# A nanobody on S-adenosylmethionine decarboxylase proenzyme

## The surface the nanobody covers

The binder covers a surface made of two helices and a neighboring strand, with a few loop residues at the margin. It is a mixed surface: acidic and basic side chains alternate along the helices, while the strand combines lysines with greasy and aromatic residues. It belongs to S-adenosylmethionine decarboxylase proenzyme from a Limisphaerales bacterium, an enzyme family that supplies a building block for polyamine synthesis. The structures and the outcomes here are all computed, with binding judged from modelled complexes and none of it measured.

Target sequence: MIGTHYILEMYNCPVDVLDNEGLIADAIKTAVERGGLTLLNLATHKFSPQGVTAIGLISESHISVHTWPEFGYCAVDVFTCGSPESAKIAVDHLLQVFKPEDYTIKKVKRGSKITPFPEPEQKKPSVCATTLN

Starting nanobody: QVQLQESGGGLVQAGGSLRLSCAASRSISDISYMNWYRQPPGMQRELVATIYKSGRTNYADSVKGRFTISRDRARNTVYLQMNSLKPEDTGVYYCNAGLDDPNTPYILQYWGQGTQVTVSS

This is the structural model for those sequences.
């Protein structure tokens, strides 16, 4: 197993939060920092007439946010090979920012047929080295 | 299935203290995280404090330094110590648990029924 993909559905969020590109960008930065993750790059886009997409490349893979203010809906992805606790801390900050009335968190194991091997000390693994056994 | 029961709410004057308890029906060592949420009158429910399986804690900025989340694994209970209470802390406080059950594709969410905290000026 290489990592876990957390898929969040956030319903009935305040519309003004969902349409605020700057607030969403700051929310991702803070979520990553609080989770002890490392943000490598952040891309955002504000759509017309409304809606925001924000995608953070992190050392542990990614975090993404897509909003539909017209439905009060926010879709969040967190893919990480790191600890589930780090992912949850990042998610908690997003929940504080978006304030959904209801949400779900689905988990999908990725690379399930892969058995990771310990890397030799001379080799520098990626930050998301697979050590989950 | 997790059942959560909050207790310890009540009426307190500003500057006072309360300690909330949340008893869980199963070992909290099996639970991925425990949260306290609150819902102020006429407002959305908001996350107040979290204790993770590792024992790491996290707090909303509005309560940091005044509130402390803790747990007693032997009693399967999570606590929220609330000090220096303000009228703005008034609301219904909910205990929430997240269970990462390997037999489902979801992180299961469980909620208590809530306990009222009222801070008078």
């Amino acid at each position: 197993m290489i990592g876990t993909h957390y898929i969040l559905e956030m319903y009935n969020c305040p519309v003004d939060v969902l349409d605020n590109e700057g607030l969403i960008a700051d929310a991702i930065k803070t979520a990553v920092e609080r989770g002890g993750l490392t943000l490598l790059n952040l891309a955002t886009h504000k759509f017309s007439p409304q809606g925001v997409t924000a995608i953070g490349l992190i050392s542990e893979s990614h975090i993404s946010v897509h909003t539909w203010p017209e439905f009060g809906y926010c879709a969040v992805d967190v893919f990480t090979c790191g600890s589930p606790e780090s992912a949850k801390i990042a998610v908690d900050h997003l929940l504080q920012v978006f304030k959904p009335e209801d949400y779900t968190i689905k988990k999908v194991k990725r690379g399930s047929k892969i058995t990771p091997f310990p890397e030799p000390e001379q080799k520098k693994p990626s930050v998301c080295a697979t050590t989950l056994n | 299935q997790v059942q959560l029961q909050e207790s310890g709410g009540g009426l307190v004057q500003a500057g006072g203290s309360l300690r909330l308890s949340c008893a869980a029906s199963r070992s909290i060592s099996d639970i991925s995280y425990m949260n306290w949420y609150r819902q102020p009158p006429g407002m959305q429910r908001e996350l107040v404090a979290t204790i993770y399986k590792s024992g790491r804690t996290n707090y909303a900025d509005s309560v940091k330094g005044r509130f402390t989340i803790s747990r007693d694994r032997a009693r399967n209970t999570v606590y929220l110590q609330m000090n220096s209470l303000k009228p703005e802390d008034t609301g219904v406080y909910y205990c929430n648990a997240g269970l990462d059950d390997p037999n489902t594709p979801y992180i299961l969410q469980y909620w208590g029924q809530g306990t009222q905290v009222t801070v008078s000026s």

Residues are numbered sequentially along each chain, not by an antibody scheme. In the starting model, the binder's Tyr33 in CDR1 lies against the target's Lys88. CDR2 covers the helices: Tyr52 contacts Glu85, Lys88, Ile89 and Asp92, and Ser54 hydrogen-bonds to Glu85. CDR3 runs beside the target's strand, where binder Pro105 and Ile107 pair through their backbones with target Lys107 and Ile105.

## CDR3 beside the lysines

Step 1 makes one mutation in CDR3, Thr104→Asp. Predicted affinity increases, and Asp104 enters the running best. The contact itself is the same before and after: the residue's backbone hydrogen-bonds to the target's Lys107. The new side chain makes no listed contact, but its negative charge may suit a strand carrying Lys106 and Lys107.

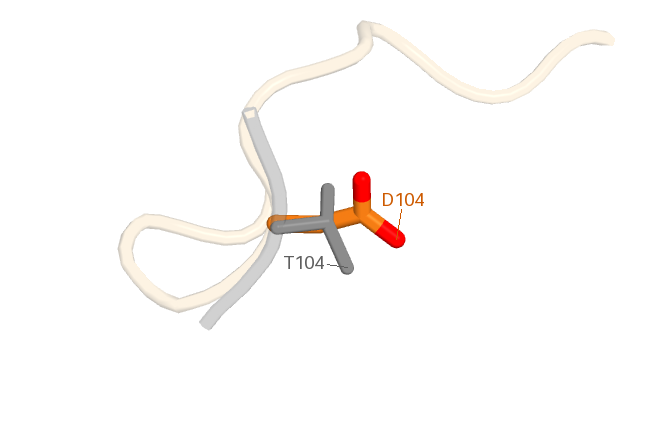
Close-up of Thr104→Asp, old side chain gray and new one orange; no target residue, which would be blue, is close enough to be drawn. In every panel, a dashed line is a polar contact in that particular model; a bond that most other predictions lack is treated as absent in the text.

## CDR1 over Lys88

Step 2 turns to CDR1 with Tyr33→Gly. Predicted affinity decreases sharply, so the running best stands. Tyr33 rests on the target's Lys88; with glycine, the model no longer places the complex reliably. Glycine has no side chain to cover the lysine, which probably accounts for much of the loss.

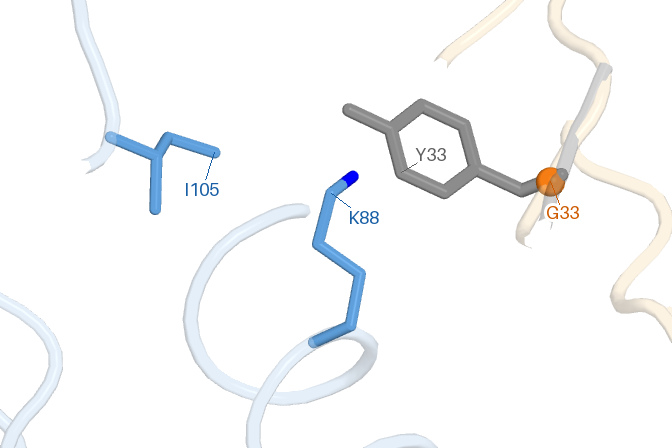
Close-up of Tyr33→Gly, laid onto the earlier design's pose, with target Lys88 and Ile105.

Step 3 tries Tyr33→Gln at the same position. Again there is a large decrease in predicted affinity, and the mutation is dropped. Glutamine has some length and polarity, yet the complex still has no dependable placement. What both replacements lack is the aromatic ring, which is likely what matters against Lys88.

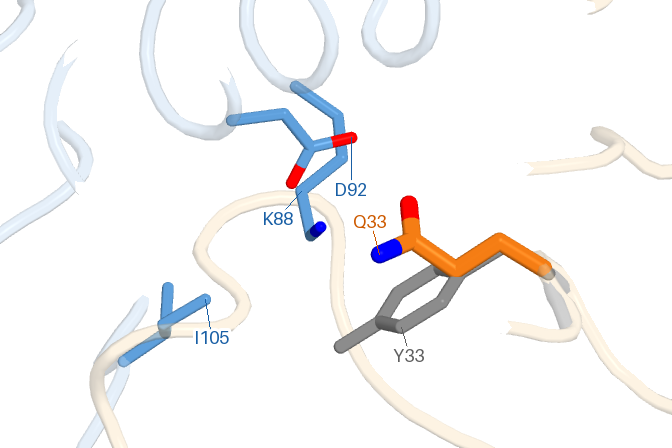
Close-up of Tyr33→Gln, laid onto the earlier design's pose, with target Lys88, Asp92 and Ile105.

## CDR3 along the strand

Step 4 changes three neighbors in CDR3, Pro105→Leu/Tyr106→Phe/Ile107→Pro. Predicted affinity decreases by a large margin, leaving the running best as it was. Before, Pro105 and Ile107 pair with the strand's backbone, while Tyr106 lies on the target's Thr104 and Lys106. Afterward none of these contacts can be modelled with confidence. Proline has no backbone N–H, a plausible handicap at position 107, but the three mutations cannot be separated.

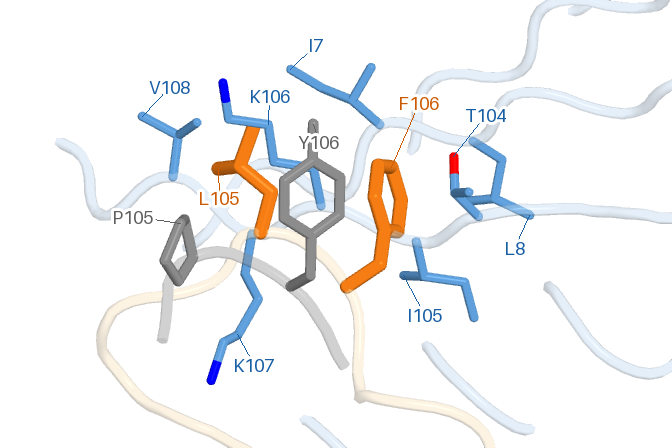
Close-up of Tyr106→Phe and Pro105→Leu, laid onto the earlier design's pose, with target residues including Thr104, Ile105, Lys106 and Lys107.

Step 5 combines Asp100→Asn/Asp101→Glu/Tyr106→Asn. The result is another large decrease in predicted affinity, and nothing is carried forward. Asp100 had formed a salt bridge with the target's Lys107, and Asp101 had reached the same lysine through its backbone. The new model gives no trustworthy arrangement. Neutral Asn100 cannot form that salt bridge, and this may contribute, though the loss of Tyr106 is mixed in with it.

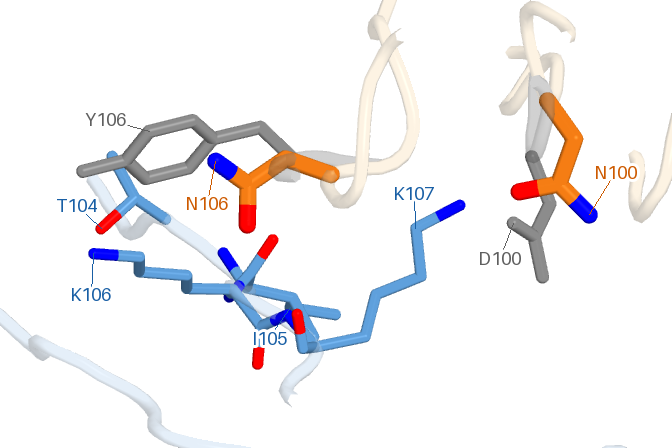
Close-up of Tyr106→Asn and Asp100→Asn, laid onto the earlier design's pose, with target Thr104, Ile105, Lys106 and Lys107.

Step 6 brings in Asp101→Ser/Pro105→Val/Ile107→Arg. Predicted affinity falls far below that of the running best, which is kept. Ile107 had sat on the target's Ile105 and Lys107, and the model now loses its hold on the whole interface. Arginine would put a positive charge beside Lys107, a likely mismatch, although this step cannot show how much each mutation costs.

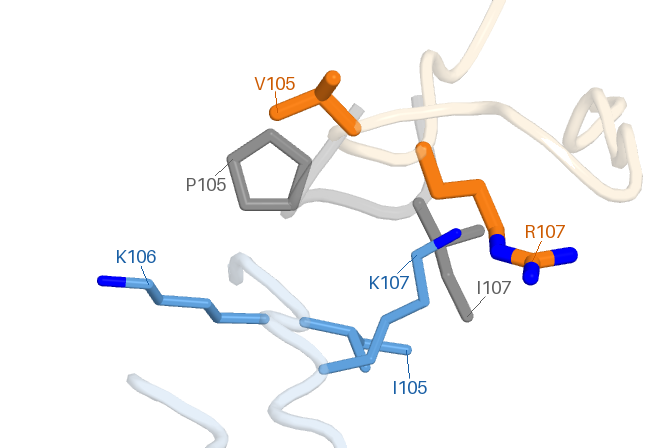
Close-up of Ile107→Arg and Pro105→Val, laid onto the earlier design's pose, with target Ile105, Lys106 and Lys107.

## From the center of the interface to the end of CDR3

Step 7 spreads its mutations out: Thr50→Ile/Asn96→Tyr/Pro105→Leu. Predicted affinity decreases greatly, and all three are set aside. Locally there are gains, since Ile50 now packs against the target's Asp92 and Tyr96 hydrogen-bonds to its Tyr103. Leu105 keeps the backbone pairing with Lys107 but loses Pro105's contact with Lys106. Elsewhere, binder Tyr37 loses its hydrogen bond to Tyr103, and Gln44 lets go of Asn12 and Glu101. Greasy Ile50 is probably a poor partner for charged Asp92, but the blame cannot be assigned.

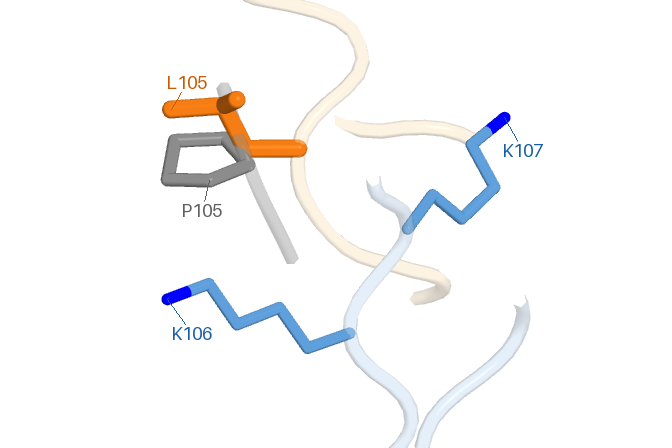
Close-up of Pro105→Leu with target Lys106 and Lys107.

Step 8 is a lone mutation near the end of CDR3, Gln109→Tyr. It brings a large decrease in predicted affinity and is not kept. Gln109 both touches and hydrogen-bonds to the target's Tyr103; Tyr109 touches Tyr103 and Ile105 but makes no hydrogen bond. Binder Tyr106 also loses its contact with the target's Thr104. The bulkier ring may be crowding its surroundings.

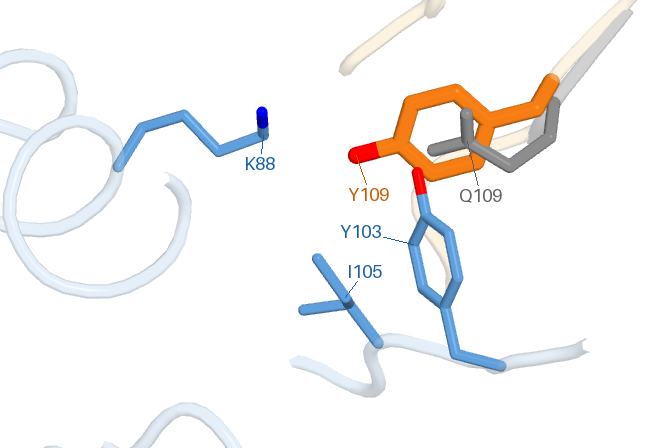
Close-up of Gln109→Tyr with target Lys88, Tyr103 and Ile105.

Step 9 pairs CDR1 with CDR3 in Tyr33→Asp/Ile107→Glu/Gln109→Met. Predicted affinity drops steeply, and the running best does not change. Asp33 could in principle attract the target's Lys88, and Glu107 its Lys107, yet no reliable complex emerges. A charged residue is a doubtful substitute for Ile107, which sits on greasy Ile105, but three mutations again share the result.

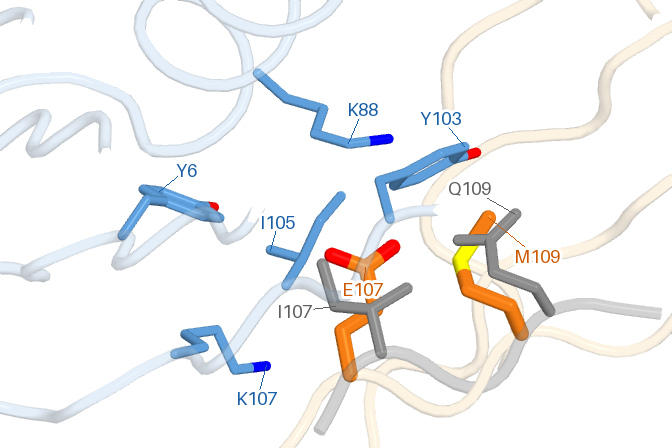
Close-up of Ile107→Glu and Gln109→Met with target Tyr6, Lys88, Tyr103, Ile105 and Lys107.

## Asn58 and the edges of the loops

Step 10 makes the CDR2 mutation Asn58→Tyr. Predicted affinity decreases, less drastically than in the preceding step, and asparagine stays. Asn58 makes only glancing contacts with the target's Arg34, Ile89, Asp92 and Gln96. Tyr58 hydrogen-bonds to Arg34 and Gln96 and also packs on Arg34. On paper that is a richer set of contacts, so they do not explain the decline.

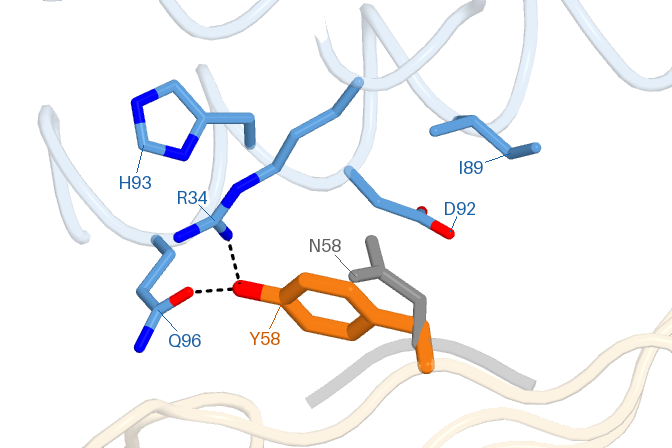
Close-up of Asn58→Tyr with target Arg34, Ile89, Asp92, His93 and Gln96.

Step 11 combines Ser32→Asp/Asp101→Ser/Leu108→Lys, from CDR1 and CDR3. Predicted affinity increases, and all three join Asp104 in the running best. None of the new side chains holds a steady contact with the target, and the backbone hydrogen bonds from positions 101 and 104 to Lys107 disappear. The gains lie elsewhere: binder Tyr37 packs on Tyr103, Tyr52 adds Asp92 to its packing contacts, and Asn58 hydrogen-bonds to Arg34. The benefit may come through these indirect changes, but it belongs to the trio, not to any one member.

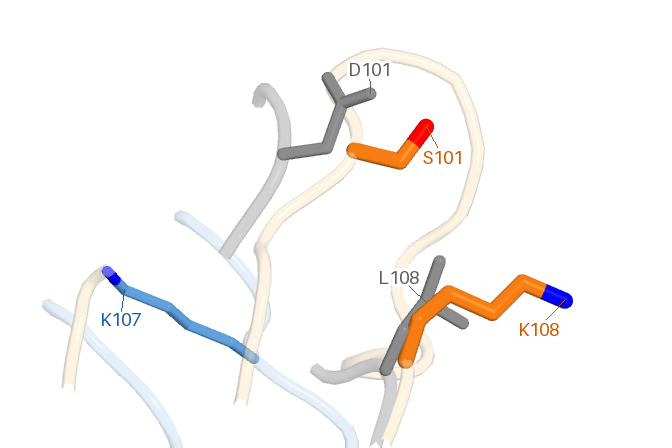
Close-up of Asp101→Ser and Leu108→Lys with target Lys107.

Step 12 shortens three side chains with Thr50→Ser/Tyr106→Ser/Ile107→Ala. Predicted affinity decreases heavily, and the running best is retained. Ser50 gains a hydrogen bond to the target's Asp92. Against that, Ser106 loses Thr104 and Lys106, while Ala107 keeps only packing on Ile105, giving up Tyr6, Lys107 and the backbone pairing. Smaller side chains cover less of the strand, a likely part of the cost.

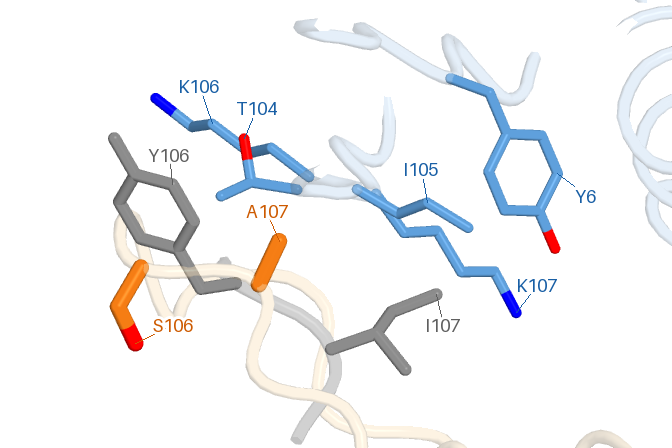
Close-up of Ile107→Ala and Tyr106→Ser with target Tyr6, Thr104, Ile105, Lys106 and Lys107.

## CDR2 against the helices

Step 13 sets Asp32→Ser/Arg56→Ile/Asn58→Ile, returning position 32 to its starting residue. Predicted affinity decreases by a wide margin, so Asp32 and its companions remain. Ile56 still packs on the target's Ile89. Ile58 touches Arg34 but cannot replace the hydrogen bond made by Asn58, a plausible weakness. The whole binder also shifts, and Tyr37 loses Tyr103, so the causes remain tangled.

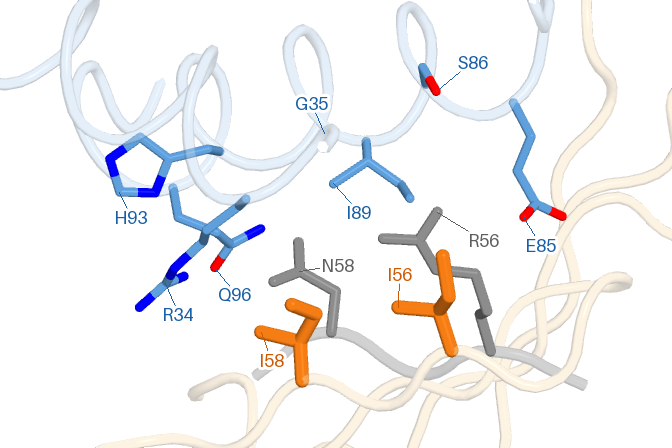
Close-up of Arg56→Ile and Asn58→Ile with target residues including Arg34, Glu85, Ile89 and Gln96.

Step 14 isolates Thr50→Asn. Predicted affinity decreases strongly, and threonine is retained. Thr50 only grazes the target's Asp92, whereas Asn50 packs on it and hydrogen-bonds to it. At the same time, three framework contacts vanish: Tyr37 with Tyr103, Glu46 with Lys99, and Leu47 with Gln96. The local gain probably costs more around it than it returns.

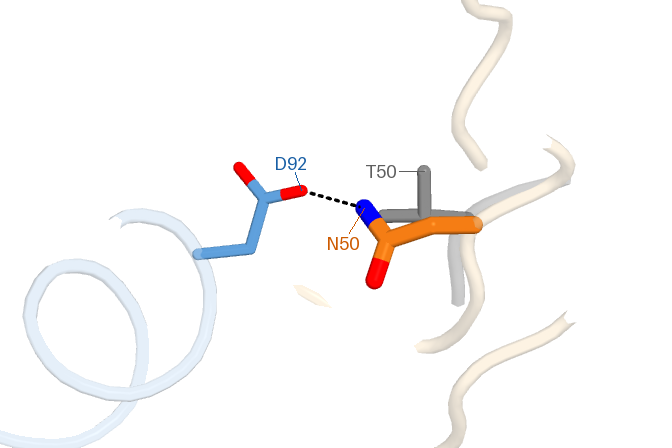
Close-up of Thr50→Asn with target Asp92.

Step 15 tests Asn58→Trp alone. There is a large decrease in predicted affinity, and the mutation goes no further. The hydrogen bond to the target's Arg34 is exchanged for packing on Gln96. Tyr37 loses its packing on Tyr103, and Gln44 its contacts with Asn12 and Glu101. Tryptophan is far larger than asparagine, and its bulk may disturb the fit.

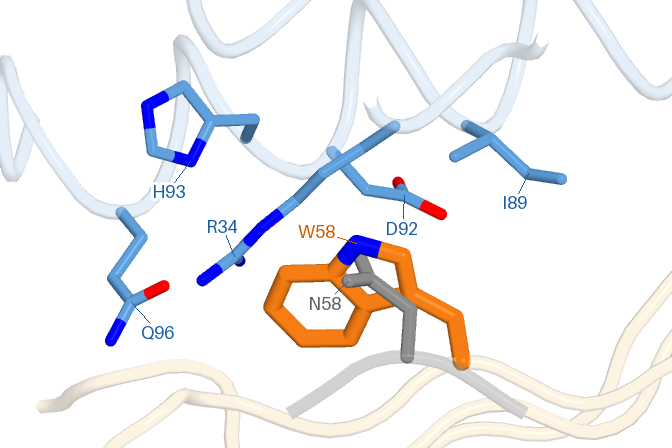
Close-up of Asn58→Trp with target Arg34, Ile89, Asp92, His93 and Gln96.

Step 16 redistributes charge through Tyr33→Arg/Ser54→Lys/Asn96→Asp. Predicted affinity decreases, plainly but not drastically, and the running best holds. Arg33 leaves the target's Lys88 for a salt bridge with Asp92, while binder Asp32 and Asp100 form salt bridges with Lys88. Lys54, however, gives up both of Ser54's hydrogen bonds to Glu85 and merely brushes it. The new charge pairs apparently do not repay what is lost, including Tyr52's packing on Asp92.

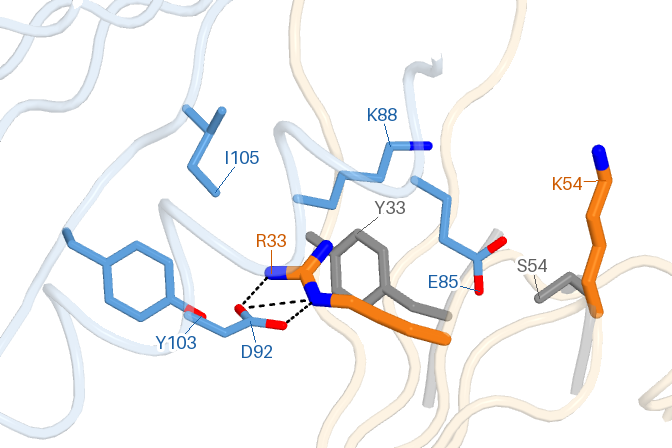
Close-up of Tyr33→Arg and Ser54→Lys with target Glu85, Lys88, Asp92, Tyr103 and Ile105.

Step 17 makes the single mutation Thr50→Lys. Predicted affinity decreases greatly, and Thr50 stays in place. Lys50 gains a salt bridge with the target's Asp92, and Asp32 and Asp100 gain theirs with Lys88. But the binder shifts, Tyr33 comes off Lys88, and Tyr37 loses Tyr103. Lysine is much longer than threonine and may push the surfaces out of register.

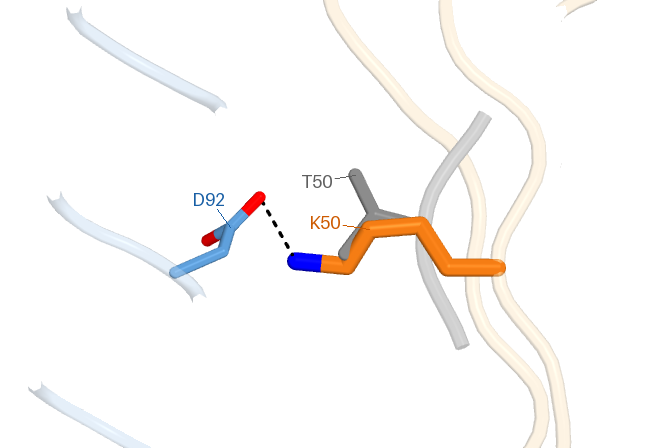
Close-up of Thr50→Lys with target Asp92.

Step 18 alters three aromatics, Tyr52→Phe/Tyr59→Leu/Tyr106→His. Predicted affinity decreases moderately, and the tyrosines are kept. Phe52 still covers the target's Glu85, Lys88 and Ile89 but loses Asp92, as expected for the hydrogen bond once the hydroxyl is gone. Position 59 loses its backbone hydrogen bond to Arg34, and His106 keeps only its packing on Lys106. Tyr37 also separates from Tyr103, so no single mutation can be held responsible.

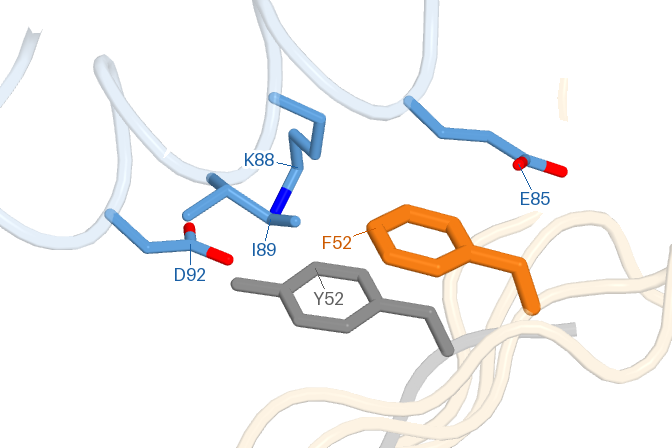
Close-up of Tyr52→Phe with target Glu85, Lys88, Ile89 and Asp92.

## The finished interface

The overall best is the design from step 11. It differs from the start by Ser32→Asp, Asp101→Ser, Thr104→Asp and Leu108→Lys, and its predicted affinity is far higher than the starting design's.

Final nanobody: QVQLQESGGGLVQAGGSLRLSCAASRSISDIDYMNWYRQPPGMQRELVATIYKSGRTNYADSVKGRFTISRDRARNTVYLQMNSLKPEDTGVYYCNAGLDSPNDPYIKQYWGQGTQVTVSS

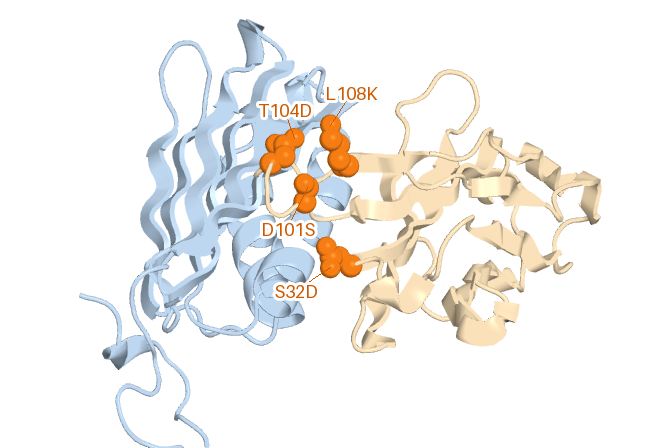
The whole final complex, target pale blue and binder pale orange, with the side chains that differ from the start as orange spheres.

## What this target wants from a binder

The predictions favor an aromatic residue at position 33, over the target's Lys88. Glycine and glutamine each fail there alone, and aspartate and arginine accompany decreases in combinations. At position 52, tyrosine looks preferable for its reach to both Lys88 and Asp92, though its one replacement came with others. The same caution applies to Ser54, which hydrogen-bonds to Glu85.

Positions 50 and 58 favor the modest, polar residues already present. Asparagine or lysine at 50, and tyrosine or tryptophan at 58, lower predicted affinity on their own, even when they add contacts. Bulk at 58 and stronger pairing with Asp92 from 50 are best avoided.

Along the strand, the predictions favor keeping Pro105, Tyr106 and greasy Ile107, with the backbone pairing intact. Every replacement there accompanies a decrease, but always in company, so their separate shares are unknown. Gln109 also seems worth keeping, since tyrosine alone is costly.

Asp104 is the one mutation shown to help by itself, consistent with acidic charge suiting the lysine-bearing strand. Asp32, Ser101 and Lys108 are supported only as a set. The broader lesson is that a new hydrogen bond or salt bridge counts for little if the framework contacts around Tyr103, Asn12 and Lys99 come apart.